# Reworking a minibinder against the protease Prp

The target was the ribosomal processing cysteine protease Prp from Lactobacillaceae.

Target sequence: MIQATISRNATGQVTAFKLTGHADSGAYGQDIVCAAVSVLAISTINGIEQVARLQPVVQSDETNGGLLIADFTKLDLANTQLQTLLESFTLGLNDVATNYGDYIRVREQTR

Starting minibinder sequence: SKLAKLLRYIRAAVQVVAIHGRRENGEPVSIEEVEEAIREVEEIIEEVERDGNEELAREFKELLDFLRRLLEELKSS

A model of the two together, with the target as the first chain:
Amino acid sequence: MIQATISRNATGQVTAFKLTGHADSGAYGQDIVCAAVSVLAISTINGIEQVARLQPVVQSDETNGGLLIADFTKLDLANTQLQTLLESFTLGLNDVATNYGDYIRVREQTR
Amino acid sequence: SKLAKLLRYIRAAVQVVAIHGRRENGEPVSIEEVEEAIREVEEIIEEVERDGNEELAREFKELLDFLRRLLEELKSS
């Protein structure tokens, strides 16, 4: 099962996201969901770097189902391109979770 | 534009998951629909590889493998 956390501040701006997918080896449906979520995350981070021209703090580890943490708290959170890309990511992630609640859990939290 | 490419990639990934979900729920999935998705993902892979993004290409190839297996199943029934 993939665990996804979207962090927001009090004004609703996205401040971070975290993806983990422990113990998902050999599960057929999990492989498809993992690939789709990876596309969403990689494309979003690439867009932030190449379109918004910002450098988020990114930590990744592809072992044992993978870990991805992206932190935007040191950036200008009011940047429109940043928040647009992050809201697009969040919408896509929620769409995946709607169809696949047994394979992915999405949480939102306020700091 | 770079933004349009990224949004296209996101949309394509969500579409593949939606196809998989409908199949898992016993909802109808047409051969034509799967063939169109394969074509879209194949074009994306060519572009992503041309751009040198091996990580993104690897993930789309996983989605493509699913679609191709599904197409075989639909044509065999």

All structures and outcomes here were computed rather than measured, so real binding may differ.

## 1. Binder positions 55, 58 and 60

The first mutant combined E to W at position 55, R to M at position 58 and F to R at position 60, all on helix 3. It was predicted to be a far weaker binder than the starting design, which remained the reference, the best design so far.

Originally, binder E55 lay against target I42, R58 grazed target E62, and F60 rested on target V39. The mutant could not be placed reliably on the target. A charged arginine beside that nonpolar valine may have been costly, but the replacements were not tested separately.

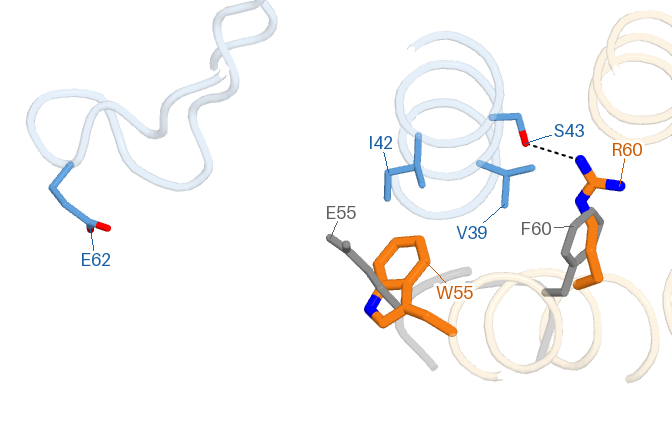
E to W at position 55 and F to R at position 60 near target V39, I42 and E62, with old side chains gray, new ones orange and target residues blue. Each close-up shows one of several predicted models, with close polar atoms joined by dashes; only those that persist from model to model count as bonds in the text.

## 2. Binder positions 3, 18 and 20

Helix 1 received L to Y at position 3, A to K at position 18 and H to L at position 20. In terms of predicted binding, this was an improvement over the reference.

Binder Y3 settled against target V51 and L85, which leucine had only brushed, and K18 reached target N99. L20 kept its contact with target I32 and its backbone hydrogen bond to target Y100, but gave up histidine's other contacts with target G29 and Y100. A better fit to nonpolar surface may explain the gain, though no single replacement can claim it. All three were carried forward.

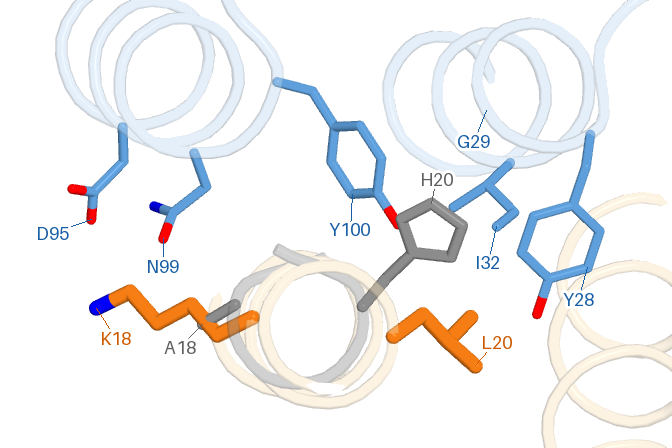
H to L at position 20 and A to K at position 18, with target G29, I32, N99 and Y100.

## 3. Binder position 55

With E to H at position 55, predicted affinity was compromised, and the reference stood.

Both side chains leaned on target I42. Elsewhere, binder Y3 picked up target T84, while binder E62 lost target A35. These small shifts do not readily explain the decline.

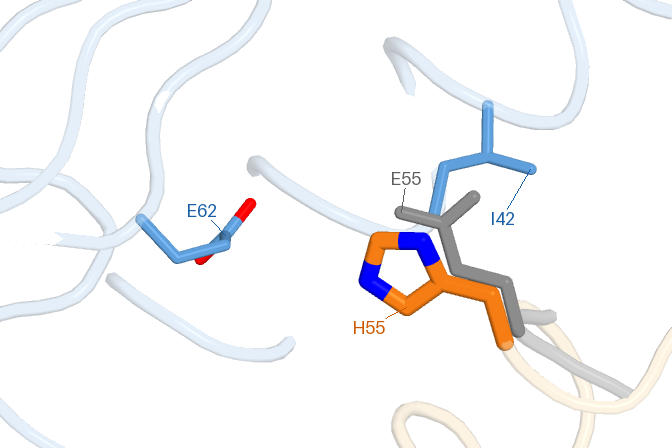
E to H at position 55, beside target I42 and E62.

## 4. Binder positions 6, 13 and 53

When L to K at position 6, A to I at position 13 and N to K at position 53 were introduced, the computed verdict for binding was severe impairment. None was kept.

In the reference, binder L6 touched target S43 and L85, A13 sat against target V39, and the loop residue N53 skimmed target N46. No trustworthy arrangement emerged for the mutant. Lysine at position 6 may have buried a charge, or isoleucine may have crowded a space suited to alanine.

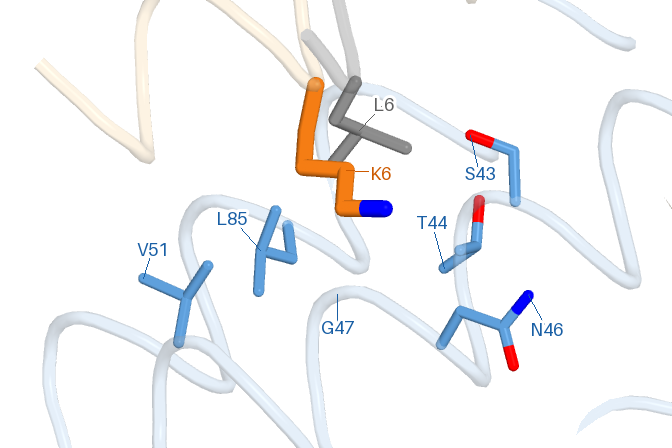
L to K at position 6, among target S43, N46, G47 and L85.

## 5. Binder positions 7 and 66

Pairing L to V at position 7 with F to I at position 66 seemed to hurt predicted binding badly, so the reference was retained.

Binder L7 had scarcely reached target S88, whereas the F66 ring covered target Y28, D31 and I32. The mutant's placement was too uncertain to read contacts from. Both new side chains are smaller and branch close to the backbone, which could have cost reach as well as helix stability.

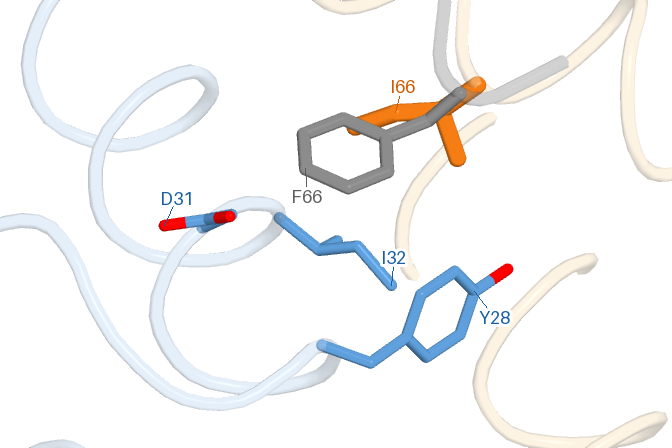
F to I at position 66, facing target Y28, D31 and I32.

## 6. Binder position 10

The mutant with I to M at position 10 was predicted to be a stronger binder than the reference.

From the middle of helix 1, isoleucine had contacted target L40. Methionine held that contact and extended to target S43 and S88, although binder L63 slipped off target A36. The long, flexible side chain probably filled the space between target helices better than a short, branched one. This mutant became the reference.

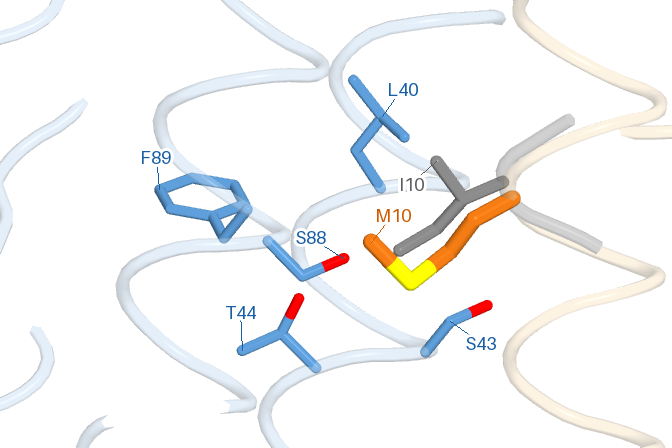
I to M at position 10, surrounded by target L40, S43, T44, S88 and F89.

## 7. Binder position 56

In terms of modelled binding, L to Q at position 56 was a large step backward, and leucine stayed.

On helix 3, binder L56 had nestled against target V39 and I42. Glutamine kept the isoleucine contact and formed a hydrogen bond to target S43, but lost the valine. An amide must shed water to enter an interface, and the new bond apparently repaid neither that cost nor the lost nonpolar contact.

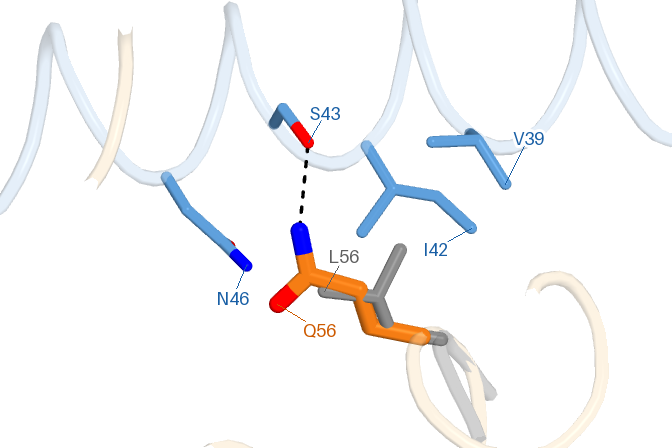
L to Q at position 56, with target V39, I42 and S43.

## 8. Binder positions 3 and 18

For Y to W at position 3 together with K to Y at position 18, expected affinity was heavily compromised. The pair was dropped.

Binder W3 retained target V51 and L85 and added target T84. At position 18, lysine had lightly brushed target D95 and N99, and tyrosine brushed only the latter. The contacts offer no clear reason for so large a loss.

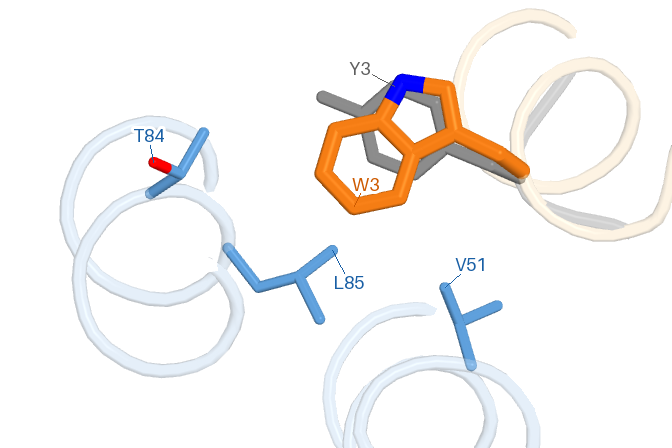
Y to W at position 3, next to target V51, T84 and L85.

## 9. Binder positions 20 and 62

Once L to R at position 20 and E to A at position 62 were introduced, the predicted verdict for binding was major impairment, leaving the reference unchanged.

Binder L20 had rested on target I32, and binder E62 on target A35, near the similarly charged target D31. The mutant found no dependable position on the target. Any relief from charge repulsion was perhaps outweighed by trading a nonpolar contact for a charged arginine.

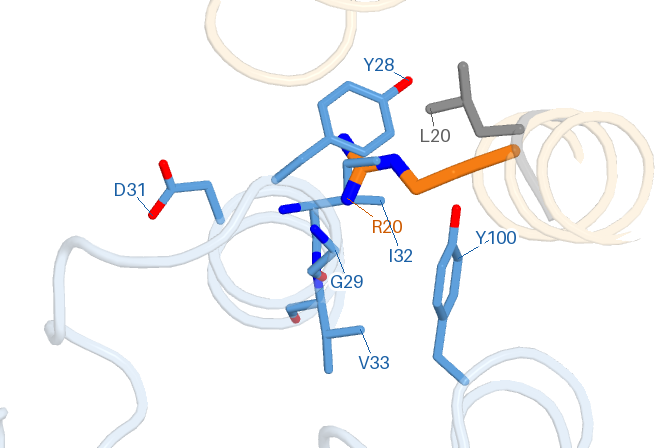
L to R at position 20 near target Y28, I32 and Y100, with the mutant overlaid on the reference's pose.

## 10. Binder positions 59 and 66

Combining E to A at position 59 with F to A at position 66 appeared to hurt computed binding, and neither was adopted.

Binder E59 had pressed against target S38, which alanine hardly reached. A66 still met target I32 but lost target Y28 and D31. Stripping the broad aromatic ring from that patch is a plausible cause, though this pair alone could not separate the two effects.

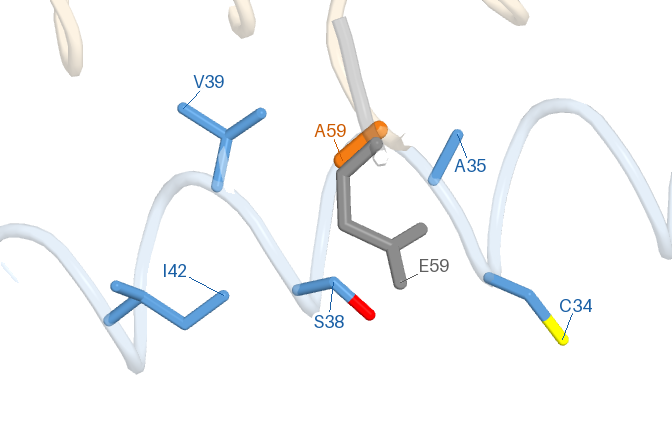
E to A at position 59, opposite target A35, S38 and V39.

## 11. Binder position 14

The mutant carrying V to Y at position 14 was modelled as a far weaker binder than the reference and was set aside.

Binder V14 had fitted against target G92 and D95. Tyrosine hydrogen-bonded to the aspartate but left the glycine, and binder M10 lost target S43 and S88. Glycine lets a neighboring helix approach closely, so a bulky ring here probably disturbed the seating of helix 1.

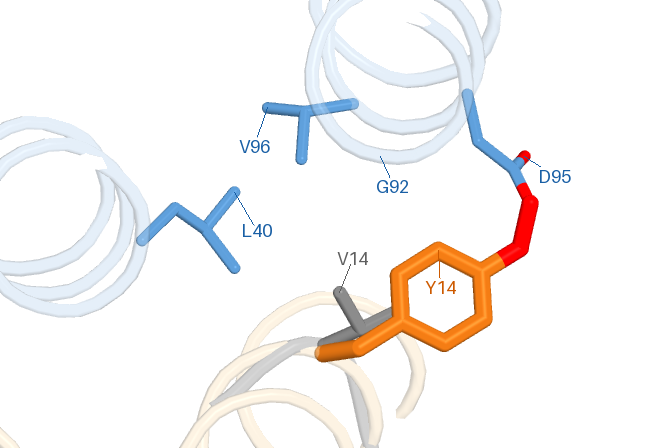
V to Y at position 14, with target L40, G92, D95 and V96.

## 12. Binder position 17

For predicted binding, V to L at position 17 was a step backward from the reference, so valine remained.

Leucine kept valine's contacts with target V96 and Y100, added target I32, V33 and A36, and made a backbone hydrogen bond to target Y100. Along the same helix, however, binder L6, M10 and V14 lost target G47, S88 and D95, respectively. The larger side chain seems to have gained locally at its neighbors' expense.

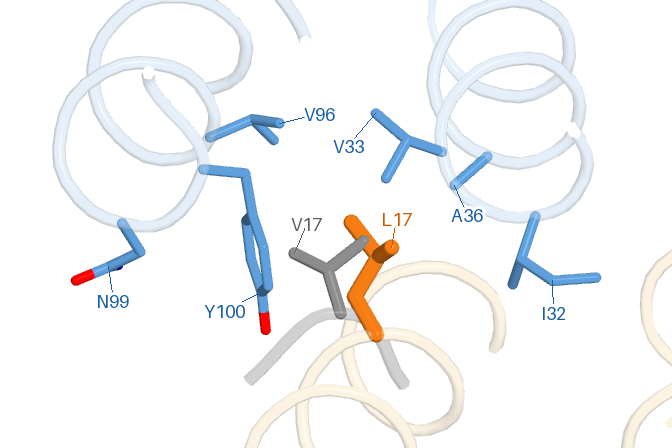
V to L at position 17, among target I32, V33, A36, V96 and Y100.

## 13. Binder positions 55 and 59

With E to R at position 55 and E to F at position 59, computed affinity was compromised, and the reference held.

Binder R55 stayed on target I42 and turned a like-charge pairing with target E62 into a salt bridge, while binder R58 formed another to the same residue. F59 spread beyond target S38 onto target A35 and I42. These changes looked favorable and leave the decline unexplained.

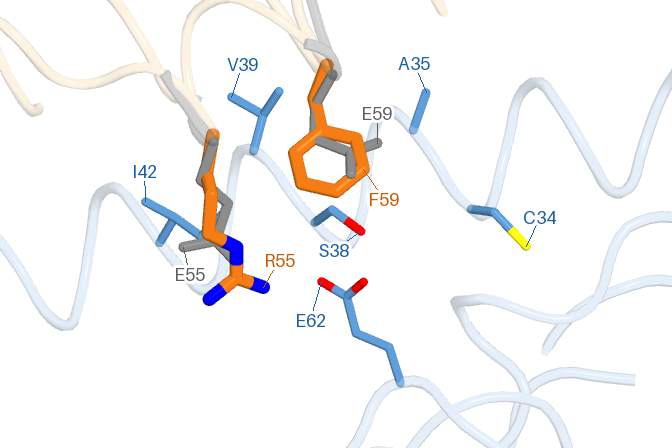
E to F at position 59 and E to R at position 55, with target A35, S38, I42 and E62.

## 14. Binder positions 3, 17 and 66

When Y to F at position 3, V to T at position 17 and F to D at position 66 were introduced, the modelled verdict for binding was severe impairment. All were discarded.

Binder Y3 had covered target V51 and L85, V17 target V96 and Y100, and F66 target Y28, D31 and I32. The mutant gave no credible complex. Aspartate may have repelled target D31, and threonine brought a hydroxyl to a largely nonpolar spot, but the blame cannot be divided.

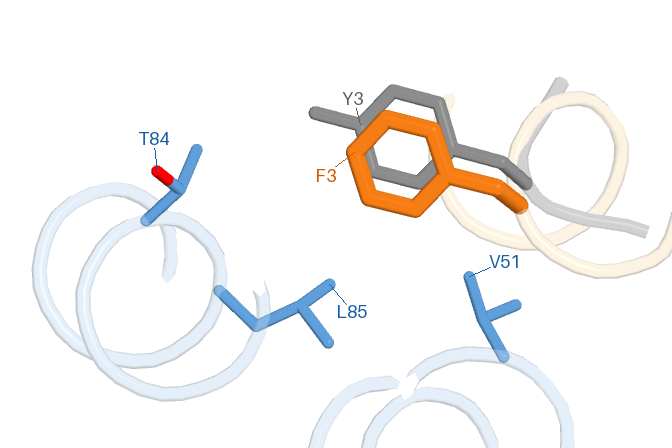
Y to F at position 3 near target V51, T84 and L85, with the mutant superimposed on the reference's pose.

## 15. Binder positions 6 and 7

Together, L to I at position 6 and L to F at position 7 seemed to help predicted binding greatly.

Binder I6 kept target S43 and G47 while exchanging target N46 for L85. Where L7 had only grazed target S88, F7 lay across target T84, L85 and S88. Binder Y3 also gained target Q81. The ring likely covered underused surface, though either replacement could have contributed. Both entered the reference.

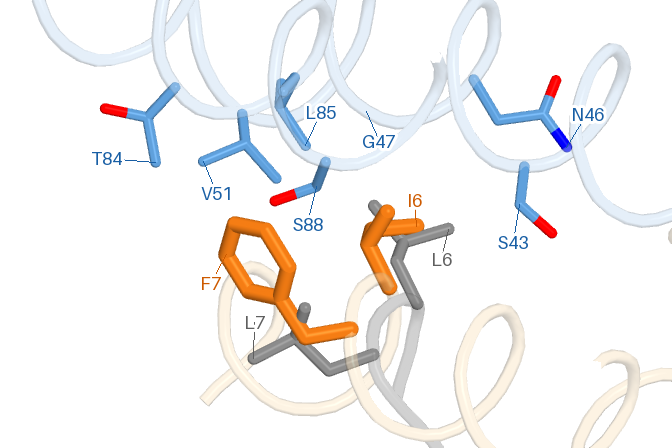
L to I at position 6 and L to F at position 7, with target S43, G47, T84, L85 and S88.

## 16. Binder positions 2 and 59

The mutant with K to R at position 2 and E to A at position 59 was about the same as the reference in predicted binding and did not displace it.

Binder K2 had skimmed target V51, while arginine sat near the similarly charged target R53. A59 again loosened the contact with target S38. That contact therefore looked dispensable, pointing to the loss of binder F66 as the likelier problem in mutant 10.

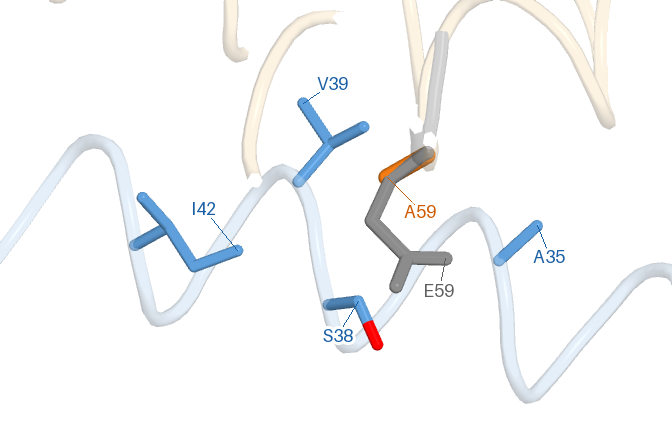
E to A at position 59, near target A35, S38, V39 and I42.

## 17. Binder positions 59, 63 and 66

Helix 3 received E to A at position 59, L to F at position 63 and F to V at position 66. In terms of expected binding, this was a long step backward, and the reference was kept.

A59 made only glancing contact. Binder F63 added target I32 and V39 to leucine's partners, target A35 and A36, while V66 lost target D31. On helix 1, binder I6 lost target L85 and F7 lost target T84. Redistributing bulk along one helix may have unsettled the other.

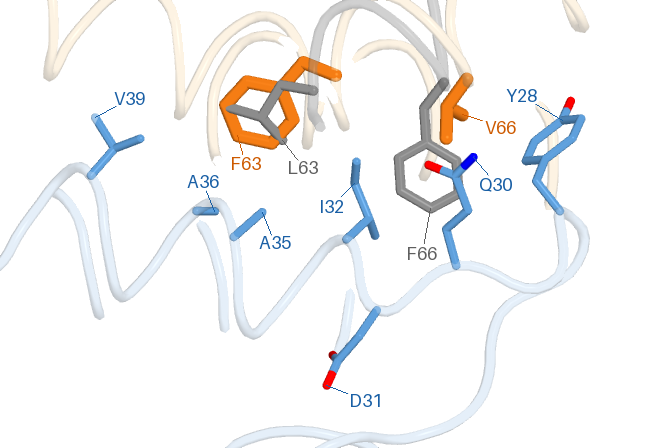
L to F at position 63 and F to V at position 66, with target Y28, D31, I32, A35, A36 and V39.

## 18. Binder positions 2, 59 and 62

For K to R at position 2, E to A at position 59 and E to I at position 62, predicted affinity was essentially unaltered, and the reference stayed.

Binder R2 hydrogen-bonded to the backbone of target Q50 but lay near target R53. A59 eased off target S38, I62 met target A35 more fully than glutamate had, and binder L63 lost target A36. These changes either mattered little or cancelled out.

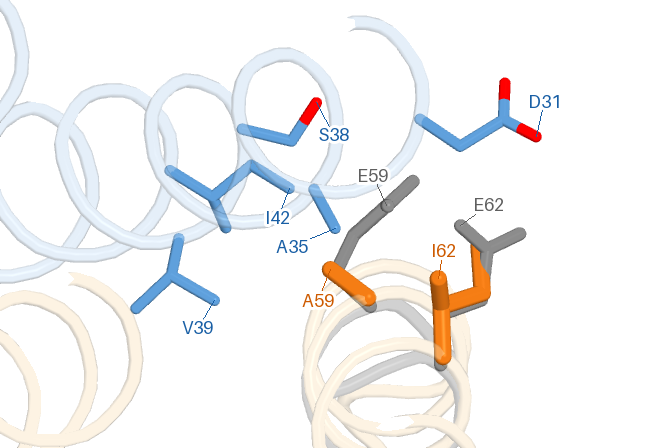
E to A at position 59 and E to I at position 62, with target D31, A35 and S38.

## 19. Binder positions 14, 55 and 62

With V to K at position 14, E to M at position 55 and E to H at position 62 introduced, the computed verdict for binding was major impairment. None was carried forward.

Binder K14 kept target G92 and D95 and formed a salt bridge with the latter, which binder K18 no longer contacted. M55 stayed on target I42 without glutamate's charge, and H62 remained peripheral, near target A35. As with tyrosine, position 14 may have lacked room, although the contacts do not establish that.

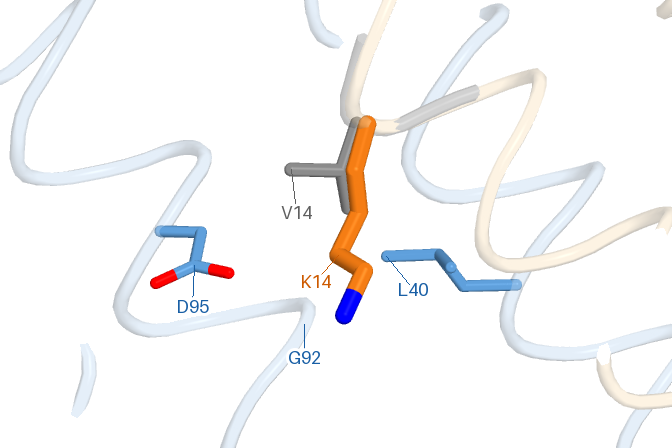
V to K at position 14, beside target L40, G92 and D95.

## What this target wants from a binder

The best design was mutant 15, predicted to bind far better than the start. Its replacements, all on helix 1, gave it Y3, I6, F7, M10, K18 and L20, and its interface was modelled with confidence.

Final sequence: SKYAKIFRYMRAAVQVVKILGRRENGEPVSIEEVEEAIREVEEIIEEVERDGNEELAREFKELLDFLRRLLEELKSS

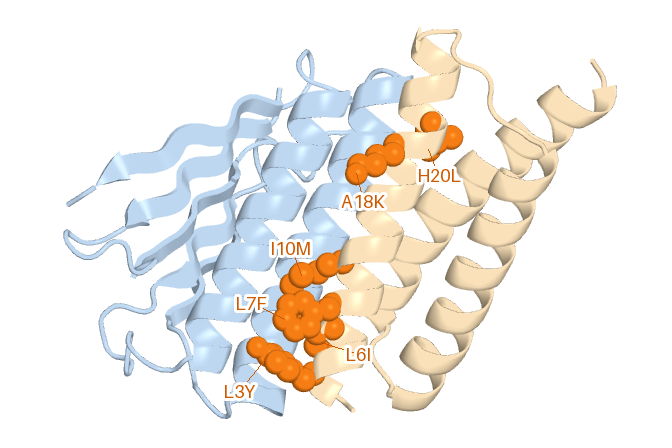
The whole final complex, with the target pale blue, the binder pale orange and side chains that differ from the start as orange spheres.

On binder helix 1, the predictions favored side chains sized to the surface beneath them. Aromatic residues at positions 3 and 7, with isoleucine at 6, covered the region around target V51, L85 and S88, and flexible methionine at 10 reached between target helices. Compact valines were preferred at 14 and 17, facing target G92 and V96. Leucine at 20 and lysine at 18 succeeded only as part of a group, and the backbone of binder G21 hydrogen-bonded to target Y100.

On helix 3, they favored keeping nonpolar L56, F60, L63 and F66 along the target stretch from Y28 to I42, although only L56 was tested alone. Binder positions 2, 59 and 62 tolerated some change, whereas every mutant that replaced E55 fared worse.

The predictions argued against polar or charged groups at the nonpolar contacts, extra bulk at 14 or 17, and shrinking the ring at 66. A new hydrogen bond or salt bridge was no assurance of better predicted binding, and a close fit along both helices appeared to matter more.